# DUF6287 domain-containing protein: which antibody side chains matter at the interface?

Target, the DUF6287 domain-containing protein from *Streptococcus canis*: MDLESIKQGNFSSISGTWRRARDGSTLVFDNQGLTDQSLELSISIVDGNVIGSLKQNDSMTGGSIVVFLPAGVSHPYATNEAPDKSDQTKERIWSGNGIAYDDSDFYYKVGN

Starting antibody Fv, heavy chain (HC) then light chain (LC), each numbered sequentially along the chain shown: VH: EVQLQQSGPELVKPGASVKVSCKASGYTFRYYDLYWVKQNHGESLEWIAYIDTRFGIAFYNQKFQGKATVTLDKSSSTAFMHLNSLTSEDSAVYYCAREDVAYLFWGQGTLVTVSA VL: QAVVTQESALTTSPGETVTLTCRSSTGAVANFHEANWVQEKPDHLFSGLIGVNGNKSPGVPARFSGSLTGDKAVLTITGAQTEDEAIYFCALQYGGALVFGGGTKLTVL

Structure prediction before any mutation:
Amino acid sequence: MDLESIKQGNFSSISGTWRRARDGSTLVFDNQGLTDQSLELSISIVDGNVIGSLKQNDSMTGGSIVVFLPAGVSHPYATNEAPDKSDQTKERIWSGNGIAYDDSDFYYKVGN
Amino acid sequence: EVQLQQSGPELVKPGASVKVSCKASGYTFRYYDLYWVKQNHGESLEWIAYIDTRFGIAFYNQKFQGKATVTLDKSSSTAFMHLNSLTSEDSAVYYCAREDVAYLFWGQGTLVTVSA
Amino acid sequence: QAVVTQESALTTSPGETVTLTCRSSTGAVANFHEANWVQEKPDHLFSGLIGVNGNKSPGVPARFSGSLTGDKAVLTITGAQTEDEAIYFCALQYGGALVFGGGTKLTVL
């Protein structure tokens, strides 16, 4: 996972399918971003962190925060009171709107 | 004691703008998202937006896209909602609300009156 | 586009059990697990009552309970009191968005 490339709009380092346990949903990336044209992903830098916002293009559902996490890197806003409960030995993509960082909210890469 | 203290009532003319504030106290500001809600003339409620207080990123109800802009000042634990190009249909009570694990905590509301 | 529907008004008596319902036009309330019940008392006093999985806010009387079934969220008041006379809104959460019902005016006579 290459955060510098992602900042510049190159998603090659995360290319493939990512799944989370909470709802079984997937994110599928190619080198240009999400392959699902109904989804909009916007990248921003917040306090030095690479943060995305993800929403459906024509939905009233609002959206969610997306955080790209290399192996060995904890969620940037996790605390002792709200710890990152994911498998931190792996690359993960967190997506959510709350302060809880349960493993089920993290996307893990599946297959190639 | 948890409090969401909103700014006072606004009386403005059509085409003007207003900025409503919501100052949070009694809790850790970054732990809870804030919602903005419109109460139409004593009846229906509509969510306008919510803002992630950690990242300062707002998400909008499509109906209010371009009408409302939500921002934070983390140092003062205050959220703001700016409403532009006001019309009589924007006359309402506007609330901020904090999401909790189990319930919403509400501010006291801000009356906005748009009068020709 | 989701529409959230509630009874417009209900009347009950002190000591009776009353149920308020909240339905989504998308038909699957249980799929979201995030139904919120909000009480409005006079002078625009909003208080959160019930949230995720029927969890109650601090100080909510034991007579209030929430549940989710199939296509609806249910608020139950077991042994209604005169002080429970209010307007009750449900809010269904779709991702981060909230969609409010029209509110149910509960009268306790």

The structures and the effects described here are all computed, not measured: plausible predictions from a structural model that nobody has verified at the bench.

## CDR-L3 and the target's Gly62–Gly63 stretch

The first variant combines HC Y50M, in CDR-H2, with LC G95W, in CDR-L3. It outperforms the starting design in silico and becomes the running best. HC Tyr50 hydrogen-bonds to target Asn97 and to the backbone of target Gly63; Met50 keeps only packing against Asn97. On the other chain, Gly95 has almost no contact, whereas Trp95 lies against target Leu54 and Gln56 and forms backbone hydrogen bonds with Gly62 and Gly63. The large aromatic surface probably outweighs the lost polar contacts, though the pair is never separated.

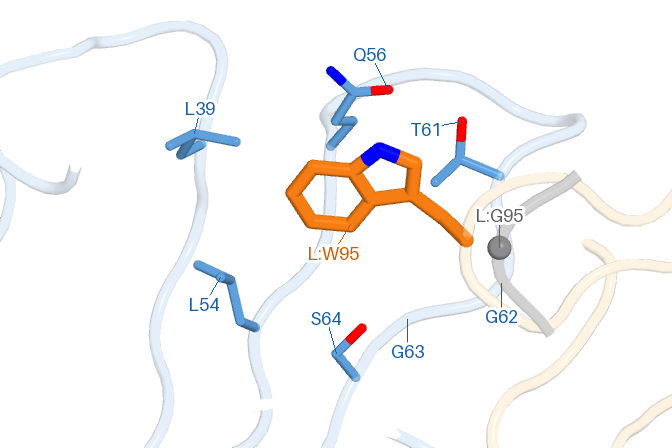
Close-up of LC G95W, with the old side chain in gray, the new one in orange and target residues Leu39, Leu54, Gln56, Thr61, Gly62, Gly63 and Ser64 in blue. Here and below, any dashes link polar atoms that lie close in one sampled model; the description keeps to bonds found in a majority of the models.

Next door in CDR-L3, LC G96S is tried alone. Predicted affinity is higher, so Ser96 joins the running best. Gly96 only grazes target Gly62, Gly63 and Asn97. Ser96 hydrogen-bonds to the backbone of Gly63 through its side chain and also pairs with it backbone to backbone, while Trp95 gives up its own backbone bond there. A small polar side chain seems to suit this exposed stretch of target backbone, and here the credit belongs to one substitution.

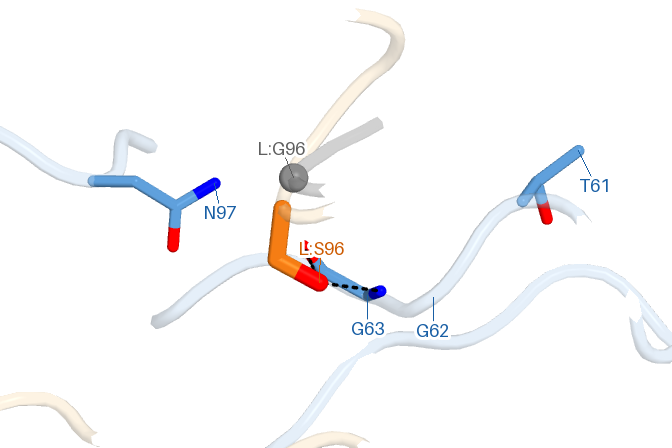
Close-up of LC G96S with target Thr61, Gly62, Gly63 and Asn97.

Another variant changes both of these residues, with LC W95S and LC S96I. It is predicted to weaken binding severely, and the running best stands. Trp95 had covered target Leu54, Lys55, Gln56, Gly63 and Ser64, and Ser96 had bonded to Gly63. The model can't place either replacement reliably. One likely reason is that the pair swaps a broad aromatic for a tiny side chain and a polar one for a greasy one, but the two effects can't be told apart.

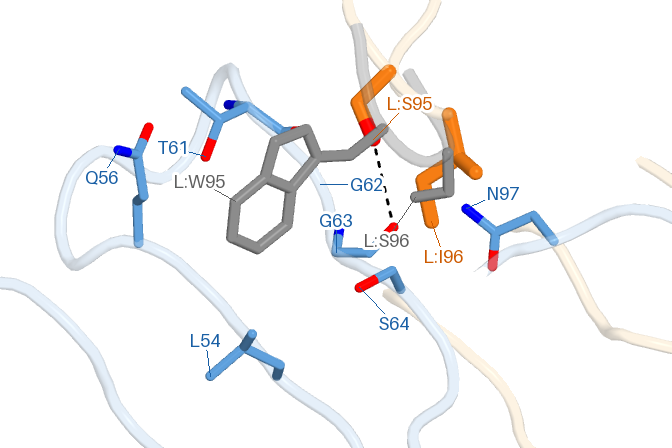
Close-up of LC W95S and LC S96I with target Leu54, Gln56, Thr61, Gly62, Gly63, Ser64 and Asn97.

## HC Arg54 and the light-chain flank

HC R54K, in CDR-H2, is paired with LC Y94F, in CDR-L3. The pair is predicted to be tolerated, with no real change, so it isn't carried forward. Arg54 lies against target Tyr77, holds it with a backbone hydrogen bond, and reaches Tyr101 and the backbone of Gly98 with its side chain. Lys54 keeps both Tyr77 contacts but loses the other two, while HC Asp33 picks up the Gly98 backbone. LC Phe94 loses Tyr94's packing against target Thr61. Keeping the positive charge at 54 may help explain the tolerance.

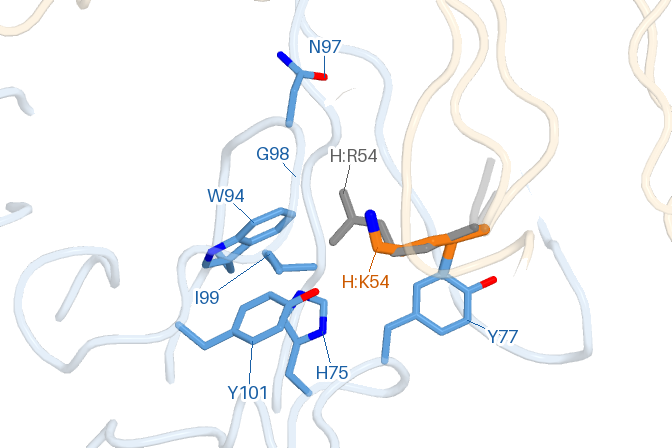
Close-up of HC R54K with target His75, Tyr77, Trp94, Asn97, Gly98, Ile99 and Tyr101.

The next variant joins LC H33I, in CDR-L1, to LC S96N. It underperforms the running best in silico and is dropped. Residue 33 has no steady target contact before or after. Asn96 still hydrogen-bonds to the backbone of target Gly63 and packs against it, but the backbone-to-backbone pairing made by Ser96 is gone. The bulkier amide may disturb that pairing, although H33I can't be ruled out as a contributor.

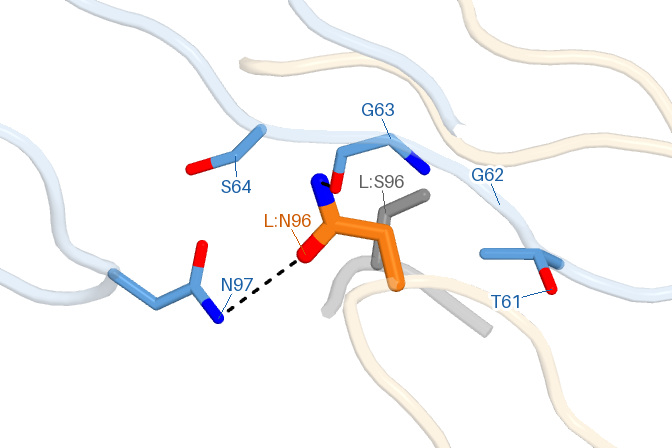
Close-up of LC S96N with target Thr61, Gly62, Gly63, Ser64 and Asn97.

## The CDR-H2 phenylalanines

HC F55L, in CDR-H2, comes together with LC S96Y. The combination is predicted to be highly damaging, and the running best is unchanged. Phe55 fills a greasy patch made by target Val46, Ile51, Ile65, Val67 and Tyr77, while Ser96 bonds to Gly63. Neither new residue is placed with confidence. Leucine is still hydrophobic but offers less surface and no aromatic ring, which may matter here; Tyr96 may simply be too big. The variant doesn't say which costs more.

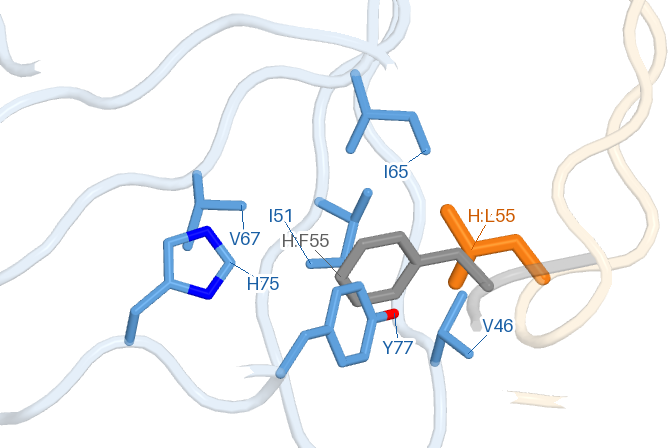
Close-up of HC F55L with target Val46, Ile51, Ile65, Val67, His75 and Tyr77.

HC F59H, further along CDR-H2, is combined with LC W95R. Predicted affinity is far lower, and neither substitution is kept. Phe59 spans target Ser53, Lys55, Gly62, Gly63, Ser64 and Ile65; Trp95 covers the neighbouring surface from Leu54 to Ser64. Both contact sets become unreliable in the model. Each swap replaces a large hydrophobic ring with a more polar side chain, a plausible shared cause.

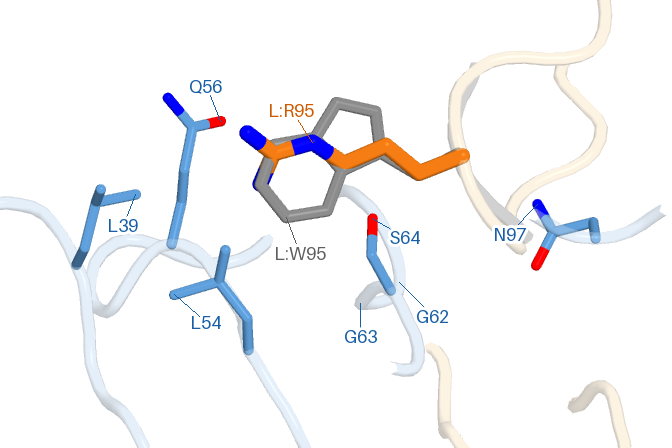
Close-up of LC W95R with target Leu39, Leu54, Gln56, Gly62, Gly63, Ser64 and Asn97.

HC F55I and HC F59M change both phenylalanines at once. This variant is predicted to bind much more weakly, so Phe55 and Phe59 stay. The replacements are hydrophobic, yet the model settles on no dependable position for either. That hints that greasiness alone isn't enough and that aromatic bulk counts, without showing which position is more sensitive.

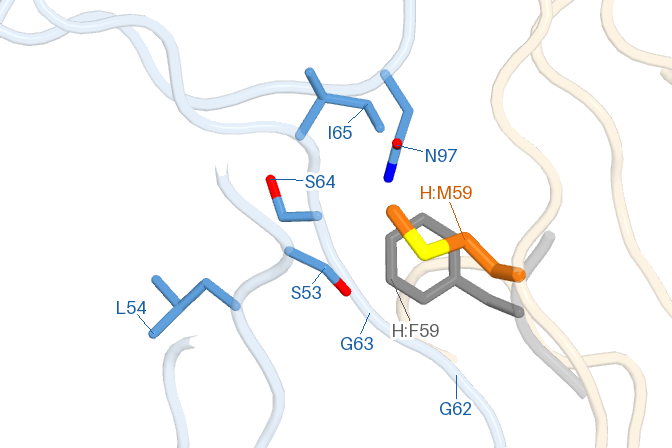
Close-up of HC F59M with target Ser53, Leu54, Gly62, Gly63, Ser64, Ile65 and Asn97.

## CDR-H1 and its neighbours

HC Y31L, in CDR-H1, is tested by itself. It performs on a par with the running best, which therefore stays as it is. Tyr31 makes only light contact with target Thr79, Glu81 and Ile99, and Leu31 keeps a light touch on Ile99. With so little contact at stake, a neutral prediction is unsurprising.

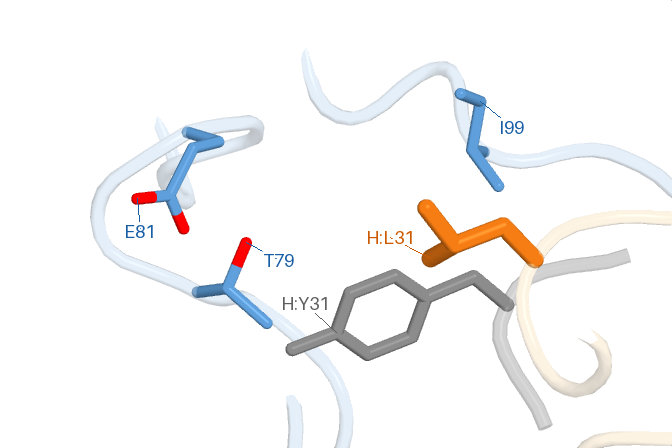
Close-up of HC Y31L with target Thr79, Glu81 and Ile99.

Three substitutions arrive together next: HC R30E in CDR-H1, HC I57F in CDR-H2 and LC Y94D in CDR-L3. The trio is predicted to weaken binding and is not adopted. Glu30 loses Arg30's slight contact with target Tyr77, and Asp94 trades packing against Thr61 for a faint touch on Gln56. Phe57 actually gains contact, adding Ser44 and Val46 to Ile51 and Ile65. New hydrogen bonds from HC Tyr31 to Thr79 and HC Lys74 to Tyr77 don't rescue the prediction. The contacts don't single out a culprit.

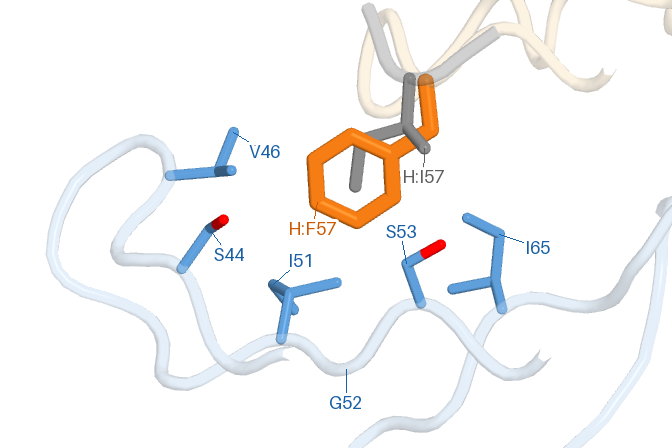
Close-up of HC I57F with target Ser44, Val46, Ile51, Gly52, Ser53 and Ile65.

## Around target Arg22, Asp105 and Tyr77

HC M50Y restores the original tyrosine in CDR-H2, alongside HC V101R in CDR-H3 and LC Q93R in CDR-L3. The trio is predicted to strengthen binding and becomes the running best. Tyr50 regains its hydrogen bond to target Asn97. Arg101, where valine had no steady contact, forms a salt bridge with target Asp105 despite sitting near the like-charged Arg22. LC Arg93 only brushes Asn97. Elsewhere, LC Glu34 gains a salt bridge with Arg22, LC Phe32 reaches Asp23 and LC Trp95 reaches Leu39. Opposite charges at Arg101 and Asp105 offer a sensible partial reason, but the shares are unknown.

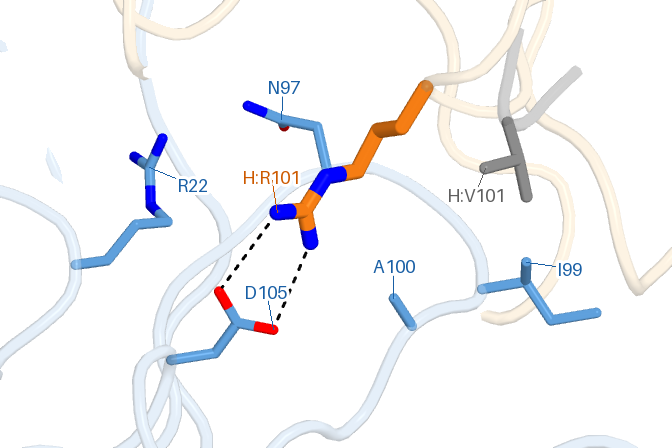
Close-up of HC V101R with target Arg22, Asn97, Ile99, Ala100 and Asp105.

HC R30I, in CDR-H1, is paired with HC T53P, in CDR-H2. The pair is predicted to be advantageous and is carried forward. Arg30 merely skims target Tyr77 and Thr79; Ile30 packs properly against Tyr77, a reasonable match between an aliphatic side chain and an aromatic ring. Residue 53 has no steady target contact in either form, so any part played by proline isn't visible at the interface. LC Phe32 also gains packing against Arg22, while HC Phe55 loses Pro76.

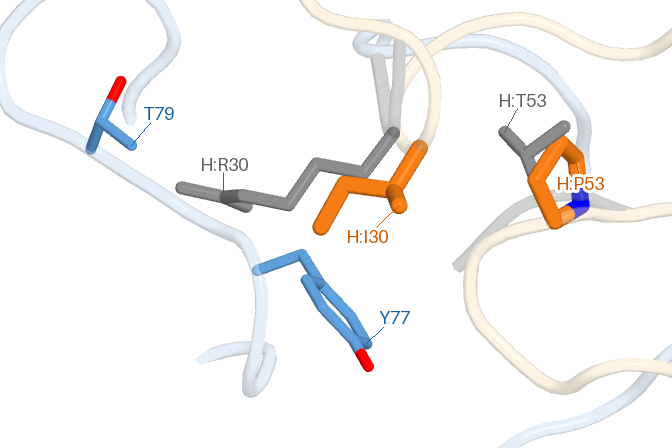
Close-up of HC R30I and HC T53P with target Tyr77 and Thr79.

## The light-chain loops and HC Tyr31

LC A30E, in CDR-L1, and LC Y94H, in CDR-L3, form the next variant. Predicted affinity is essentially unchanged, and the running best is retained. Residue 30 has no steady target contact in either form. Tyr94 now touches target Thr61 only lightly, and His94 does the same, so little seems to be at stake.

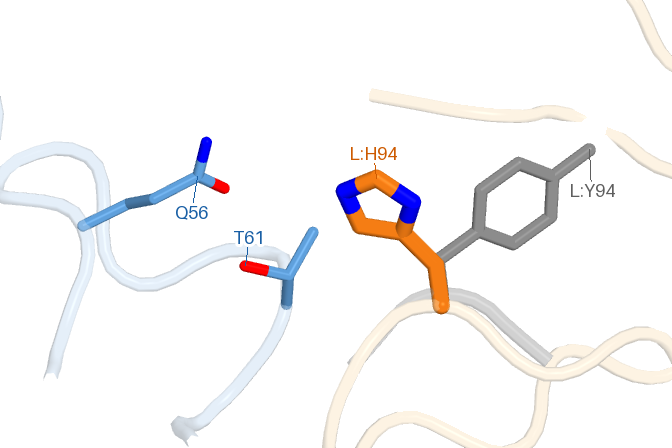
Close-up of LC Y94H with target Gln56 and Thr61.

HC Y31L returns with HC D52S, in CDR-H2, and LC H33Y, in CDR-L1. Overall, the model calls it level with the running best, and nothing is adopted. Tyr31 now packs against target Ile99 and pairs with its backbone; Leu31 shifts to Tyr77 and Thr79. Asp52's packing against Ile65 gives way to a Ser52 hydrogen bond to Tyr77. HC Arg54 and HC Glu99 lose hydrogen bonds, while HC Tyr50, Phe55 and Arg101 gain packing. These gains and losses may roughly cancel.

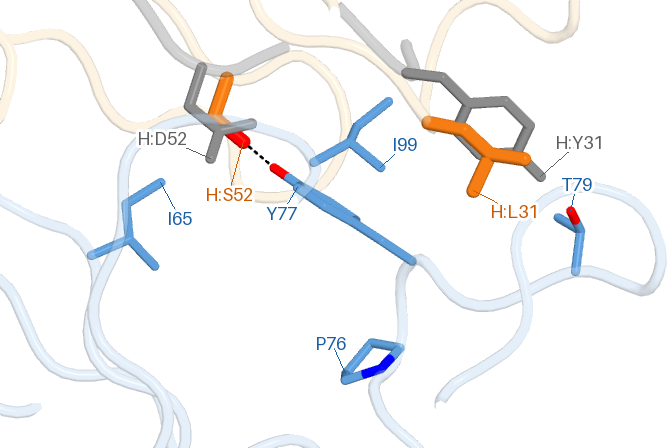
Close-up of HC Y31L and HC D52S with target Ile65, Pro76, Tyr77, Thr79 and Ile99.

HC Y31L appears again, now with LC A97V in CDR-L3. This variant is predicted to bind far more weakly and is rejected. Leu31 keeps its packing against target Ile99. Val97 still packs against Thr61 but loses Ala97's backbone-to-backbone hydrogen bond there, and LC Phe32 lets go of Arg22. Since Y31L is neutral alone and in the previous trio, suspicion falls on A97V, perhaps because valine is bulkier; it is never tested alone.

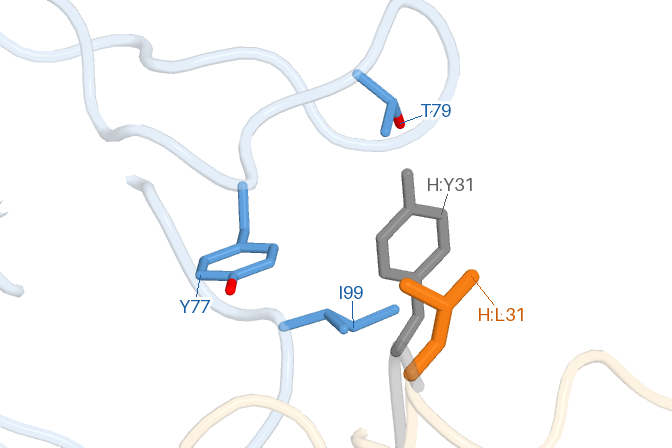
Close-up of HC Y31L with target Tyr77, Thr79 and Ile99.

LC K56R, in CDR-L2, is a single substitution. It is predicted to be tolerated, making no appreciable difference, so Lys56 remains. Neither side chain has a steady target contact, and both are positively charged. LC Phe32 loses its contacts with target Arg22 while HC Asp33 gains the backbone of Gly98, with no net effect predicted.

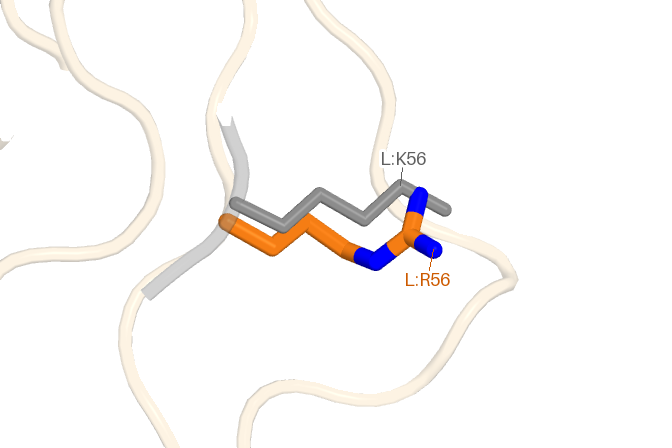
Close-up of LC K56R, with no target residue close enough to be drawn.

## CDR-H2 and CDR-L3 across the central strand

HC F59H is tried again, this time with LC S96Y. The result is a very large predicted loss, and the running best holds. Phe59 contacts the stretch from target Ser53 to Ile65, and Ser96 now bonds to the backbones of both Thr61 and Gly63. The model is unsure where either replacement sits. Losing a hydrophobic ring and crowding a small polar site are both plausible causes.

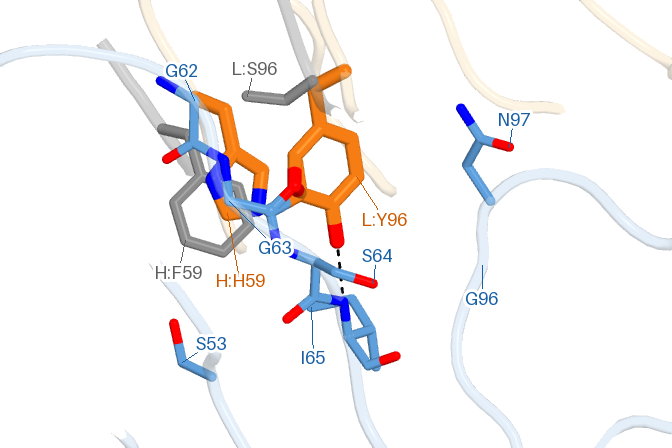
Close-up of LC S96Y and HC F59H with target Ser53, Gly62, Gly63, Ser64, Ile65, Gly96 and Asn97.

HC I30V, HC Y50L and HC I57Y make up another heavy-chain trio. It underperforms in silico and is left behind. Val30 loses steady contact with target Tyr77, perhaps because it is shorter than isoleucine. Leu50 packs against Asn97, and Tyr57 adds a hydrogen bond to Ser44 while keeping Ile51 and Ile65. Meanwhile HC Phe59 loses Ser53 and HC Glu99 its hydrogen bond to Asn97. The individual contributions remain unresolved.

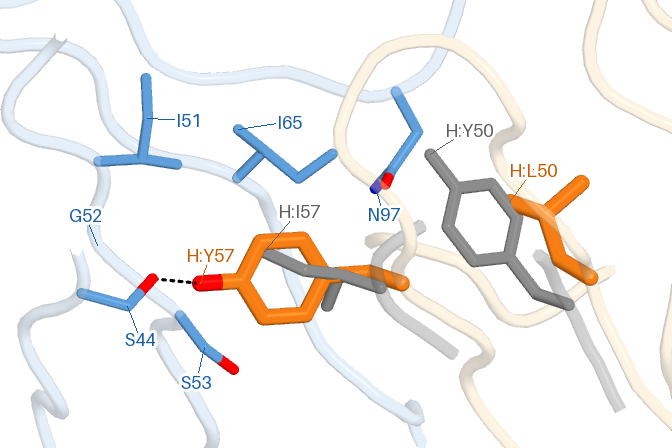
Close-up of HC I57Y and HC Y50L with target Ser44, Ile51, Gly52, Ser53, Ile65 and Asn97.

The overall best is therefore the variant completed by R30I and T53P. It carries HC R30I, T53P and V101R with LC Q93R, G95W and G96S, and is predicted to bind far more tightly than the starting design, through an interface modelled with moderate confidence.

Final antibody Fv, HC then LC: VH: EVQLQQSGPELVKPGASVKVSCKASGYTFIYYDLYWVKQNHGESLEWIAYIDPRFGIAFYNQKFQGKATVTLDKSSSTAFMHLNSLTSEDSAVYYCAREDRAYLFWGQGTLVTVSA VL: QAVVTQESALTTSPGETVTLTCRSSTGAVANFHEANWVQEKPDHLFSGLIGVNGNKSPGVPARFSGSLTGDKAVLTITGAQTEDEAIYFCALRYWSALVFGGGTKLTVL

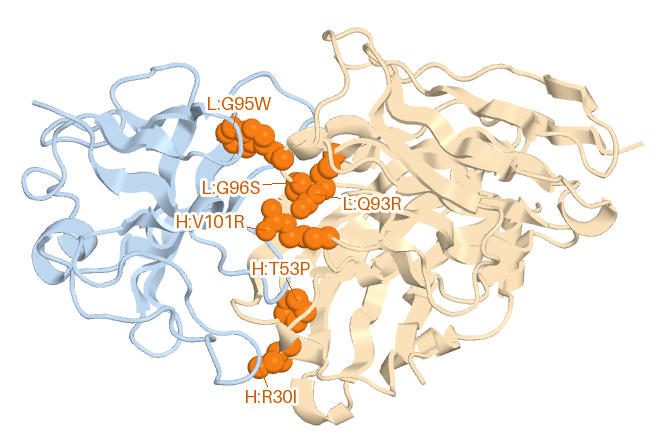
The whole final complex, with the target in pale blue, the binder in pale orange and the side chains that differ from the start as orange spheres.

## What this target wants from a binder

The predictions favor a hydrophobic, largely aromatic core. HC Phe55 belongs over target Val46, Ile51, Ile65, Val67 and Tyr77, and HC Phe59 over Ser53 to Ile65. Every variant altering either one loses heavily, though always with another substitution present. LC Trp95 extends this surface over Leu39, Leu54 and Gln56; serine and arginine there appear only in heavily losing pairs.

Beside it, LC 96 favors a small polar side chain that can bond to the Gly63 backbone. Serine helps on its own, while asparagine, isoleucine and tyrosine all occur in losing combinations. LC Ala97 is probably best left small.

At the edges, HC Ile30 suits target Tyr77, and HC Arg101 can pair with Asp105, with LC Glu34 answering Arg22. These charge pairings look sensible but aren't isolated, and extra positive charge near Arg22 deserves caution. HC 57 is safest as isoleucine, since phenylalanine and tyrosine appear only in losing trios. HC 50 remains unsettled.

HC Tyr31 tolerates leucine, and LC Tyr94 appears to accept phenylalanine or histidine. Such positions offer freedom, but little predicted gain so far. The main things to avoid are shrinking or polarizing the aromatic core and crowding LC 96 and 97.